# A nanobody against a C4-type zinc ribbon protein

The starting design is a nanobody that sits across the helices and loops of a C4-type zinc ribbon domain-containing protein from the FCB group. All structures and binding outcomes here are computed, and none is measured.

Target sequence: MNKVMEKLISLHDLDVMISDLANKDISRQEKKLGLYPEAAVAELRKMRDQLASTIDRKHRDMYDRLAGHYGNAVVPVVNQRCSGCLTQLPTAFFASPDRNDQVVTCPSCGRFIYWCD

Starting design: ELQLVESGGGLVQAGGSLTVSCAASGFTFSDYNMGWSRQAPGKERELVAYIDLFGGIAYEDTVKGRFTISRDNAKNTLYLQMNSLKPEDTAMYYCARRDFDSDFEWYWGQGTQVTVSG

Numbering is sequential along each chain rather than by an antibody scheme, and residues belong to the binder unless marked as the target's.

In CDR2, Y50 and D52 hydrogen-bond to target T105, F54 lies against target K58, H59, M62, V103, T105 and F112, and A58 meets target F93. The backbones of S30 and L53 hydrogen-bond to target K58. In CDR3, R98 and W106 hold the target loop from P107 to C109, while F100 and F104 rest on the helical stretch from target M62 to Y70.

Each step makes replacements in the template, meaning the best design so far.

## CDR1 and CDR2 around target K58 and T105

With F29I, D31N, Y32A and N33V, the design is a weaker predicted binder than the template. These CDR1 residues originally have little contact: D31 grazes target K58 and M62, and N33 grazes target T105 and G110. The variant cannot be placed reliably. F29 and Y32 may support the loop's shape, but no single replacement can be blamed.

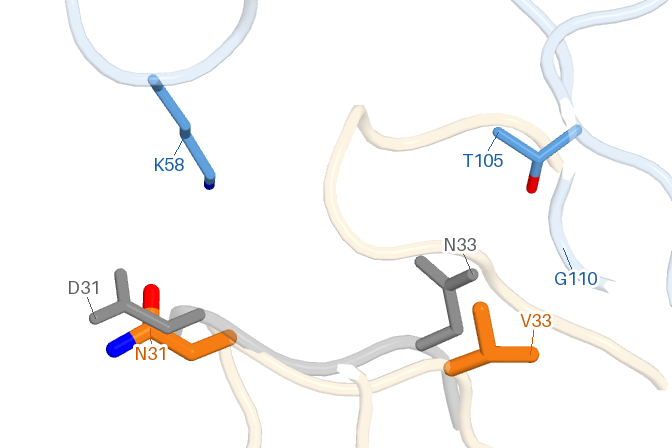
D31N and N33V near target K58, T105 and G110, with old side chains gray, new ones orange and target residues blue. In every panel, a dashed line is a polar contact in that particular model; a bond that most other predictions lack is treated as absent in the text.

Against the target, the I57P form is predicted to perform worse than the template. I57 only brushes target F93, and the variant's placement is uncertain. Proline restricts the backbone and lacks an amide hydrogen, so it may distort CDR2.

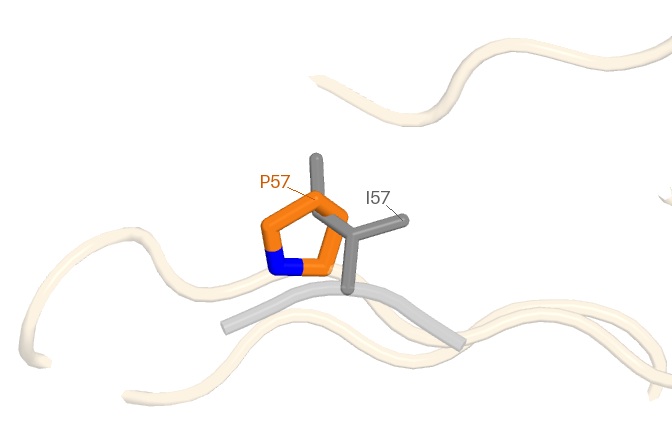
Close-up of I57P.

When S30E, N33S, D52I and A58L are introduced, the modelled complex is far weaker, with no dependable geometry. Isoleucine cannot make the side-chain hydrogen bonds that aspartate offers target T105. That is a plausible cause, though the changes beside target K58 and F93 and at N33 cannot be separated from it.

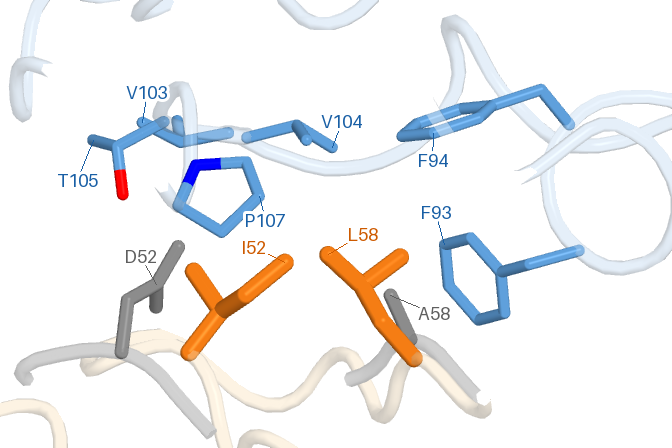
D52I and A58L with target F93, V104, T105 and P107.

As a variant of the template, Y50K is a far weaker predicted binder. Tyrosine both hydrogen-bonds to target T105 and lies against target P107. The new contacts are unresolved, but a flexible, charged lysine is probably a poor substitute for a flat ring with a polar tip.

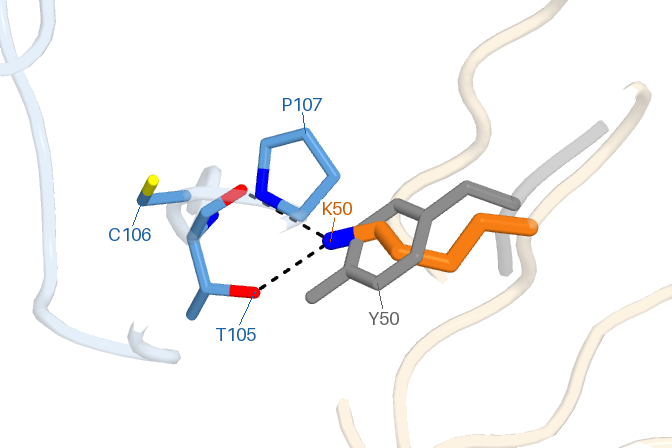
Y50K with target T105, C106 and P107.

The L53R form is computed to perform far worse than the template. Leucine rests on target K58 and M62, while the variant settles into no trustworthy position. Arginine would put a positive charge beside the target's lysine and methionine, which may explain the loss.

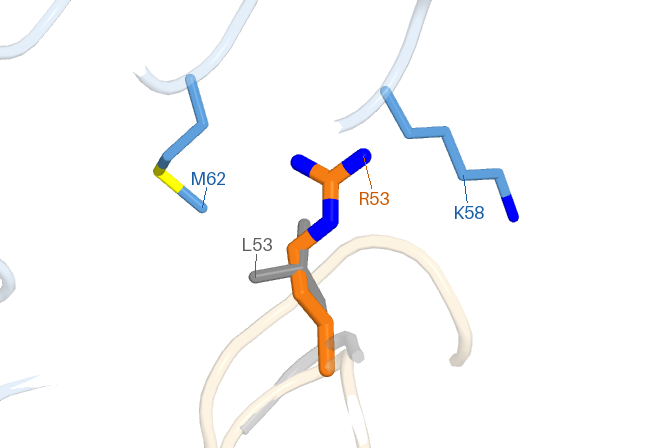
L53R with target K58 and M62.

With S30K and M34V, the predicted complex is about as tight as before, and the template stays. Position 30 keeps its hydrogen bond to target K58, as expected of a bond made by the backbone. Neither residue at position 34 has a steady target contact. Elsewhere, R98 gains a hydrogen bond to target Y70 and F104 loses contact with target L66.

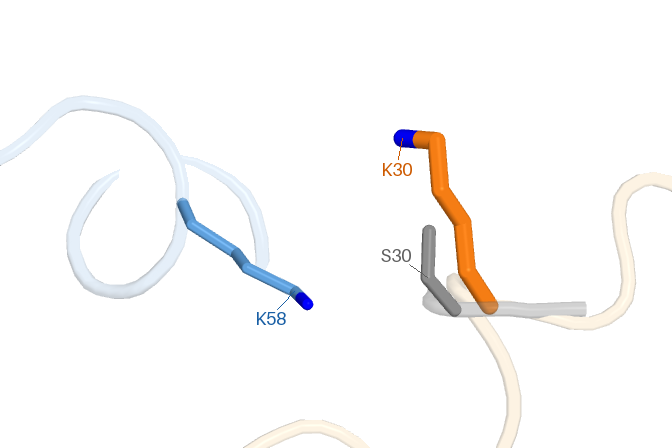
S30K with target K58.

The variant carrying N33L and F54M is a weaker predicted binder than the template. N33 is marginal to the interface, whereas F54 spans a broad patch that includes target M62 and F112. Losing the ring is a likely cost, but the replacements come together and the new arrangement is too uncertain to read.

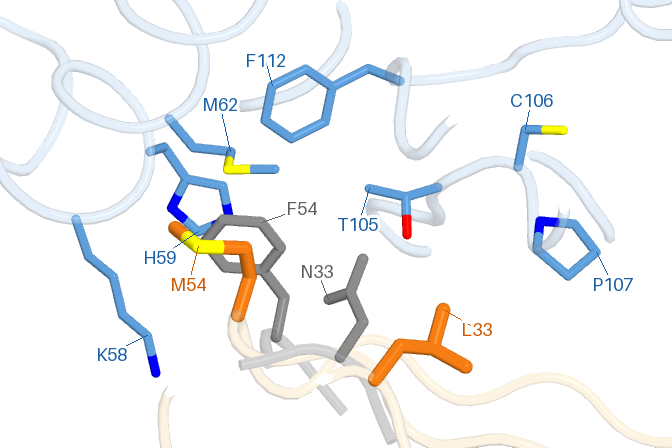
F54M and N33L with target K58, H59, M62, T105 and F112.

## The target's C109 loop and M62 patch

The form with M34V, L53P, R98F and D103S is predicted to perform better, and it becomes the template. R98 had hydrogen-bonded to the backbone of target S108, whereas F98 lies against target C109 and G110, where a flat ring may suit the exposed loop. P53 retains contact with target M62 but loses target K58. S103 gives up a faint contact with target H69, V34 stays off the interface, and Y50 gains a hydrogen bond to the backbone of target T105. The gain belongs to the set as a whole.

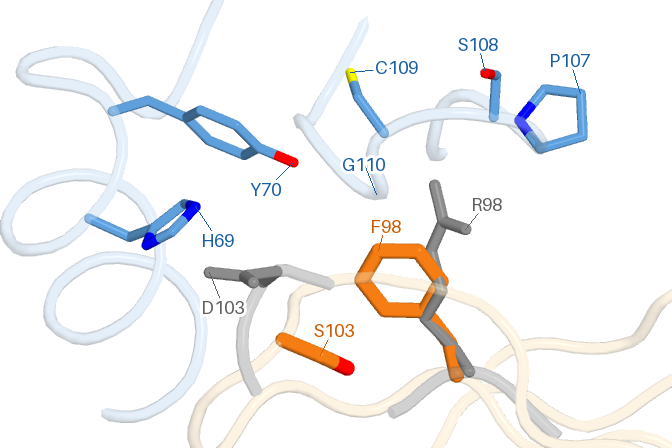
R98F and D103S with target H69, Y70, S108, C109 and G110.

When F54S is introduced, the modelled complex is weaker. In this template the ring covers target K58, H59, M62, V103 and F112, while serine only just reaches target H59 and V103. This lone replacement suggests that the patch needs a large nonpolar side chain to fill it.

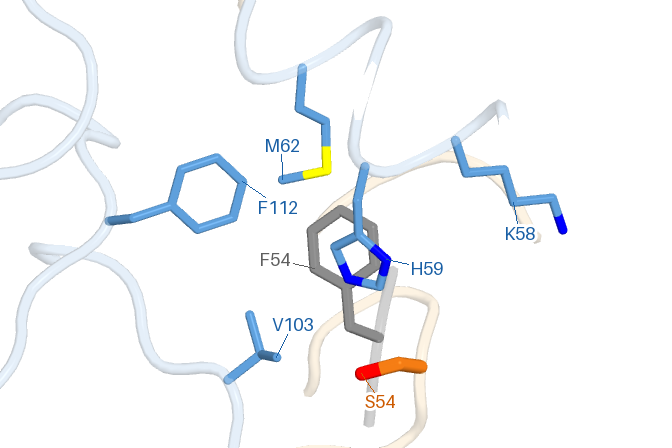
F54S with target K58, H59, M62, V103 and F112.

As a variant of the template, P53L is a stronger predicted binder and is carried forward. Restoring leucine returns both the packing against target K58 and the backbone hydrogen bond to it. These apparently outweigh the loss of a hydrogen bond from N33 to target T105 and of contact between Y50 and target F93. The earlier set thus seems to have improved despite its proline.

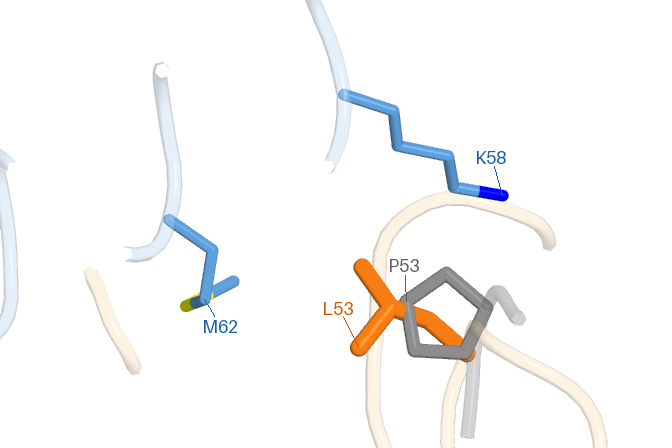
P53L with target K58 and M62.

## CDR2 and its neighbors, from target F93 to K58

Against the target, the A58L form is predicted to perform on a par with the template, and it is not kept. Alanine touches only target F93, while leucine also reaches target P90 and P107. D61 gains contact with target P90, and F100 loses target G110. Wider contact here brings no clear benefit.

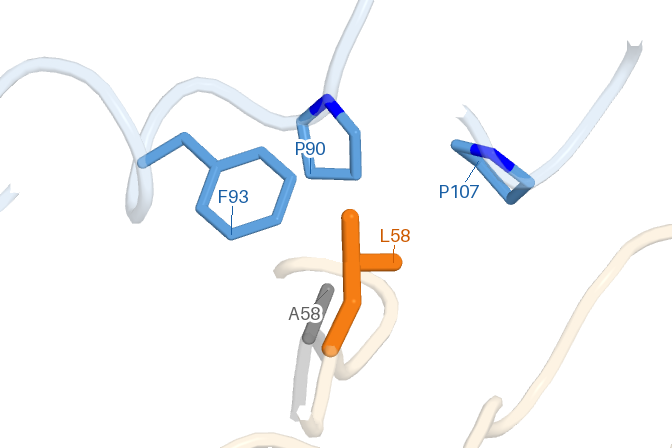
A58L with target P90, F93 and P107.

When L53W and A58K are introduced, the computed complex is weaker. Tryptophan spreads onto target H59 and F112 but loses the backbone hydrogen bond to target K58, and the new lysine still meets target F93. D31 gains a salt bridge to target K58, yet Y50 and D52 each lose a hydrogen bond to target T105, and Y50 leaves target P107. The larger side chains may shift CDR2 out of position.

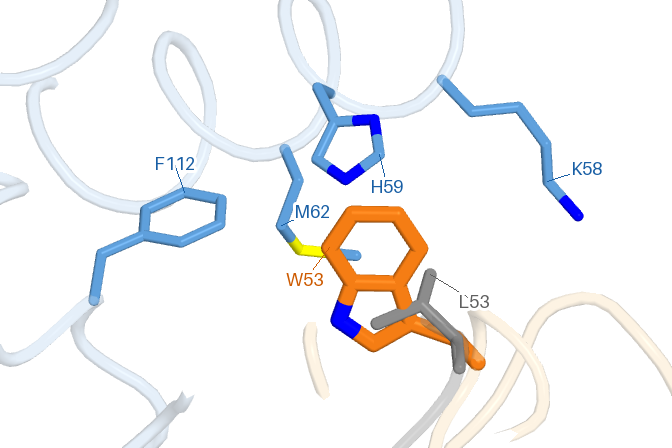
L53W with target K58, H59, M62 and F112.

With G56A and A58L, the design is a stronger predicted binder and becomes the template. G56 only skims target Q102 and V103, whereas alanine's methyl group sits against target V104. L58 covers target P90 and F93. Since A58L alone makes little difference, G56A appears to supply the gain, either by itself or in concert with the leucine.

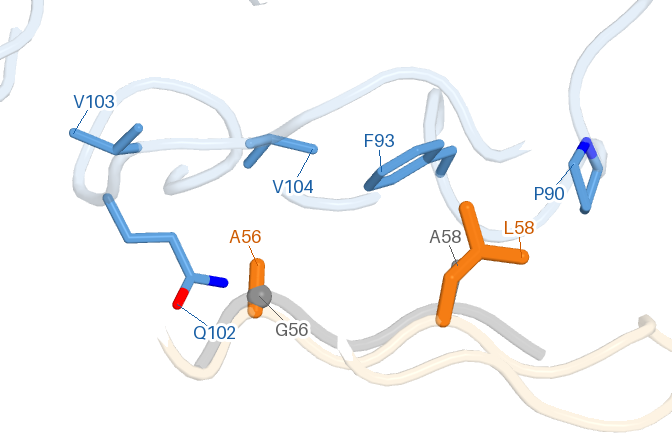
G56A and A58L with target P90, F93, Q102, V103 and V104.

The S30D form is expected to perform worse than the template. The backbone hydrogen bond to target K58 persists, but the added negative charge forms no salt bridge with it. N33 gains a hydrogen bond to target T105, and D61 loses one to the backbone of target A92. These contacts do not clearly explain the decline.

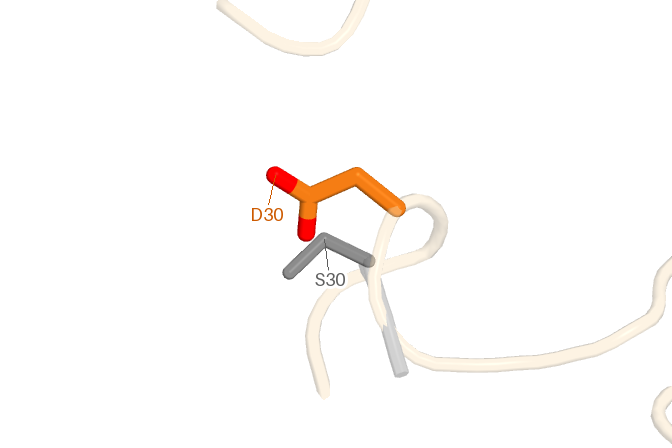
Close-up of S30D.

With Y50L and D52S, the predicted complex is weaker. L50 still rests on target P107, but both positions lose their hydrogen bonds to target T105, which serine hardly reaches. Nearby, L47, F54 and A56 lose contact with target P107, T105 and V104, respectively. A new hydrogen bond from N33 to target T105 apparently cannot make up for this loosening.

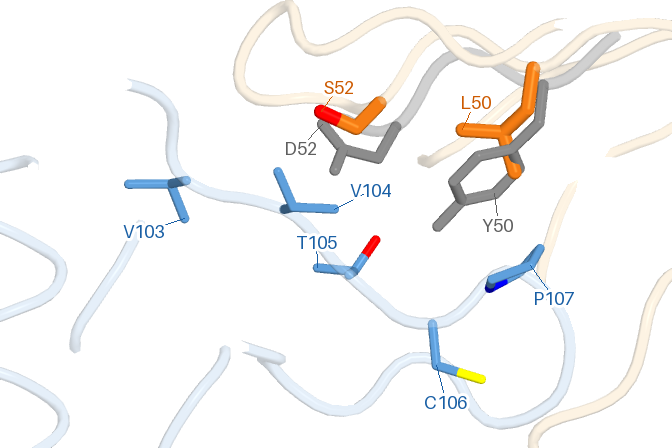
Y50L and D52S with target V103 through P107.

## CDR3 and the target's helix and loop

The variant with F98W, F100L, S102Y and F104R is a far weaker predicted binder than the template. W98 covers more of the loop, from target S108 to G110, and Y102 has no steady contact. R104 abandons the patch that F104 occupied on target L66, H69 and Y70, while L100 shifts toward it and leaves target M62 and G110. Losing the rings at 100 and 104 may be the main cost, though neither change is tested alone.

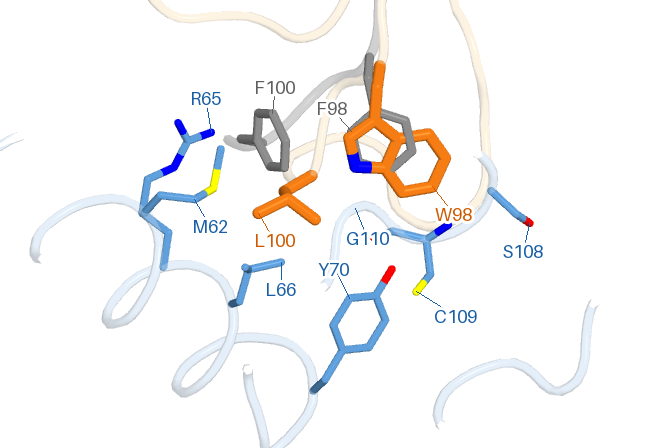
F98W and F100L with target M62, R65, L66, Y70 and C109.

The form with Y50T, L58S, F98I and W106D is predicted to perform far worse than the template. The original residues engage target T105, P107, P90, F93 and C109, and the variant's own contacts cannot be assigned with confidence. Every replacement is smaller, so the set probably strips away much of the nonpolar surface that fits around the loop.

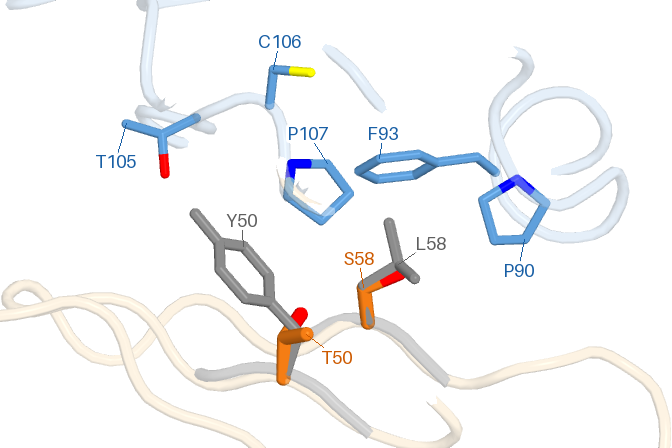
L58S and Y50T, laid onto the earlier design's pose, with target P90, F93, T105 and P107.

When D31Y, F98W, F100M and S102T are introduced, the modelled complex is far weaker. Positions 31 and 102 remain marginal, and W98 adds target G110 to its contact with target C109. M100 keeps target M62 but trades target L66 and G110 for R65. D52 and L53 also lose packing against target T105 and M62, respectively. Both variants that pair F98W with a replacement of F100 fare badly, which casts suspicion on those changes without separating them.

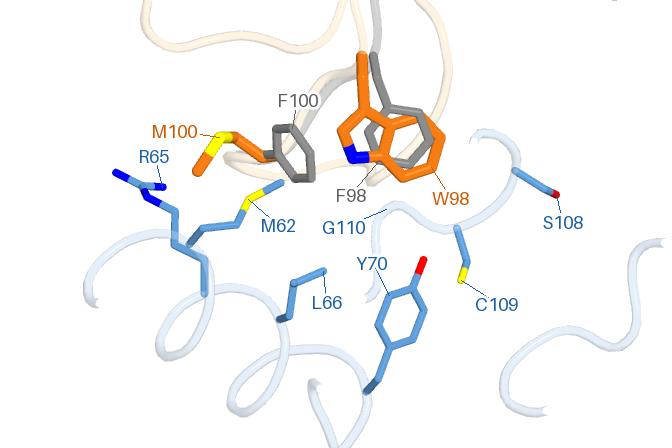
F98W and F100M with target M62, R65, L66, C109 and G110.

## The whole interface

The best design carries M34V, G56A, A58L, R98F and D103S, with leucine back at position 53. It is predicted to bind far better than the start, and confidence in its modelled interface is moderate.

Final design: ELQLVESGGGLVQAGGSLTVSCAASGFTFSDYNVGWSRQAPGKERELVAYIDLFGAILYEDTVKGRFTISRDNAKNTLYLQMNSLKPEDTAMYYCARFDFDSSFEWYWGQGTQVTVSG

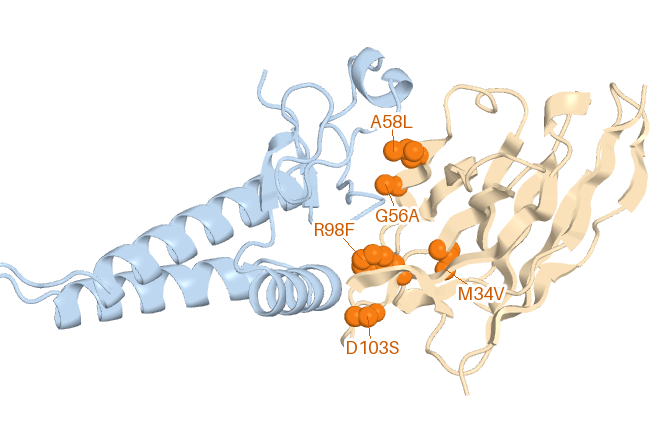
The final complex, with the target pale blue, the binder pale orange and side chains that differ from the start as orange spheres.

The predictions favor an interface built around CDR2. Y50 and D52 supply hydrogen bonds to target T105, while a medium-sized nonpolar L53 and an aromatic F54 cover the patch around target K58 and M62. A small methyl group at 56 suits target V104, at least alongside leucine at 58 on target P90 and F93.

In CDR3 they favor phenylalanines at 98, 100 and 104, against the target's C109 loop and the neighboring helical surface, with W106 hydrogen-bonded to the backbone of target P107. That evidence comes from grouped replacements and is less specific. Polar contacts complete the site, with S30 bonded to target K58, D61 to target T91 and A92, and D101 in a salt bridge with target R65.

The predictions disfavor lysine at 50, arginine at 53, proline at 53 or 57, a small polar residue at 54 and aspartate at 30. They also weigh against combinations that remove the CDR3 rings or gain contact elsewhere at the expense of the hydrogen bonds from Y50 and D52 to target T105.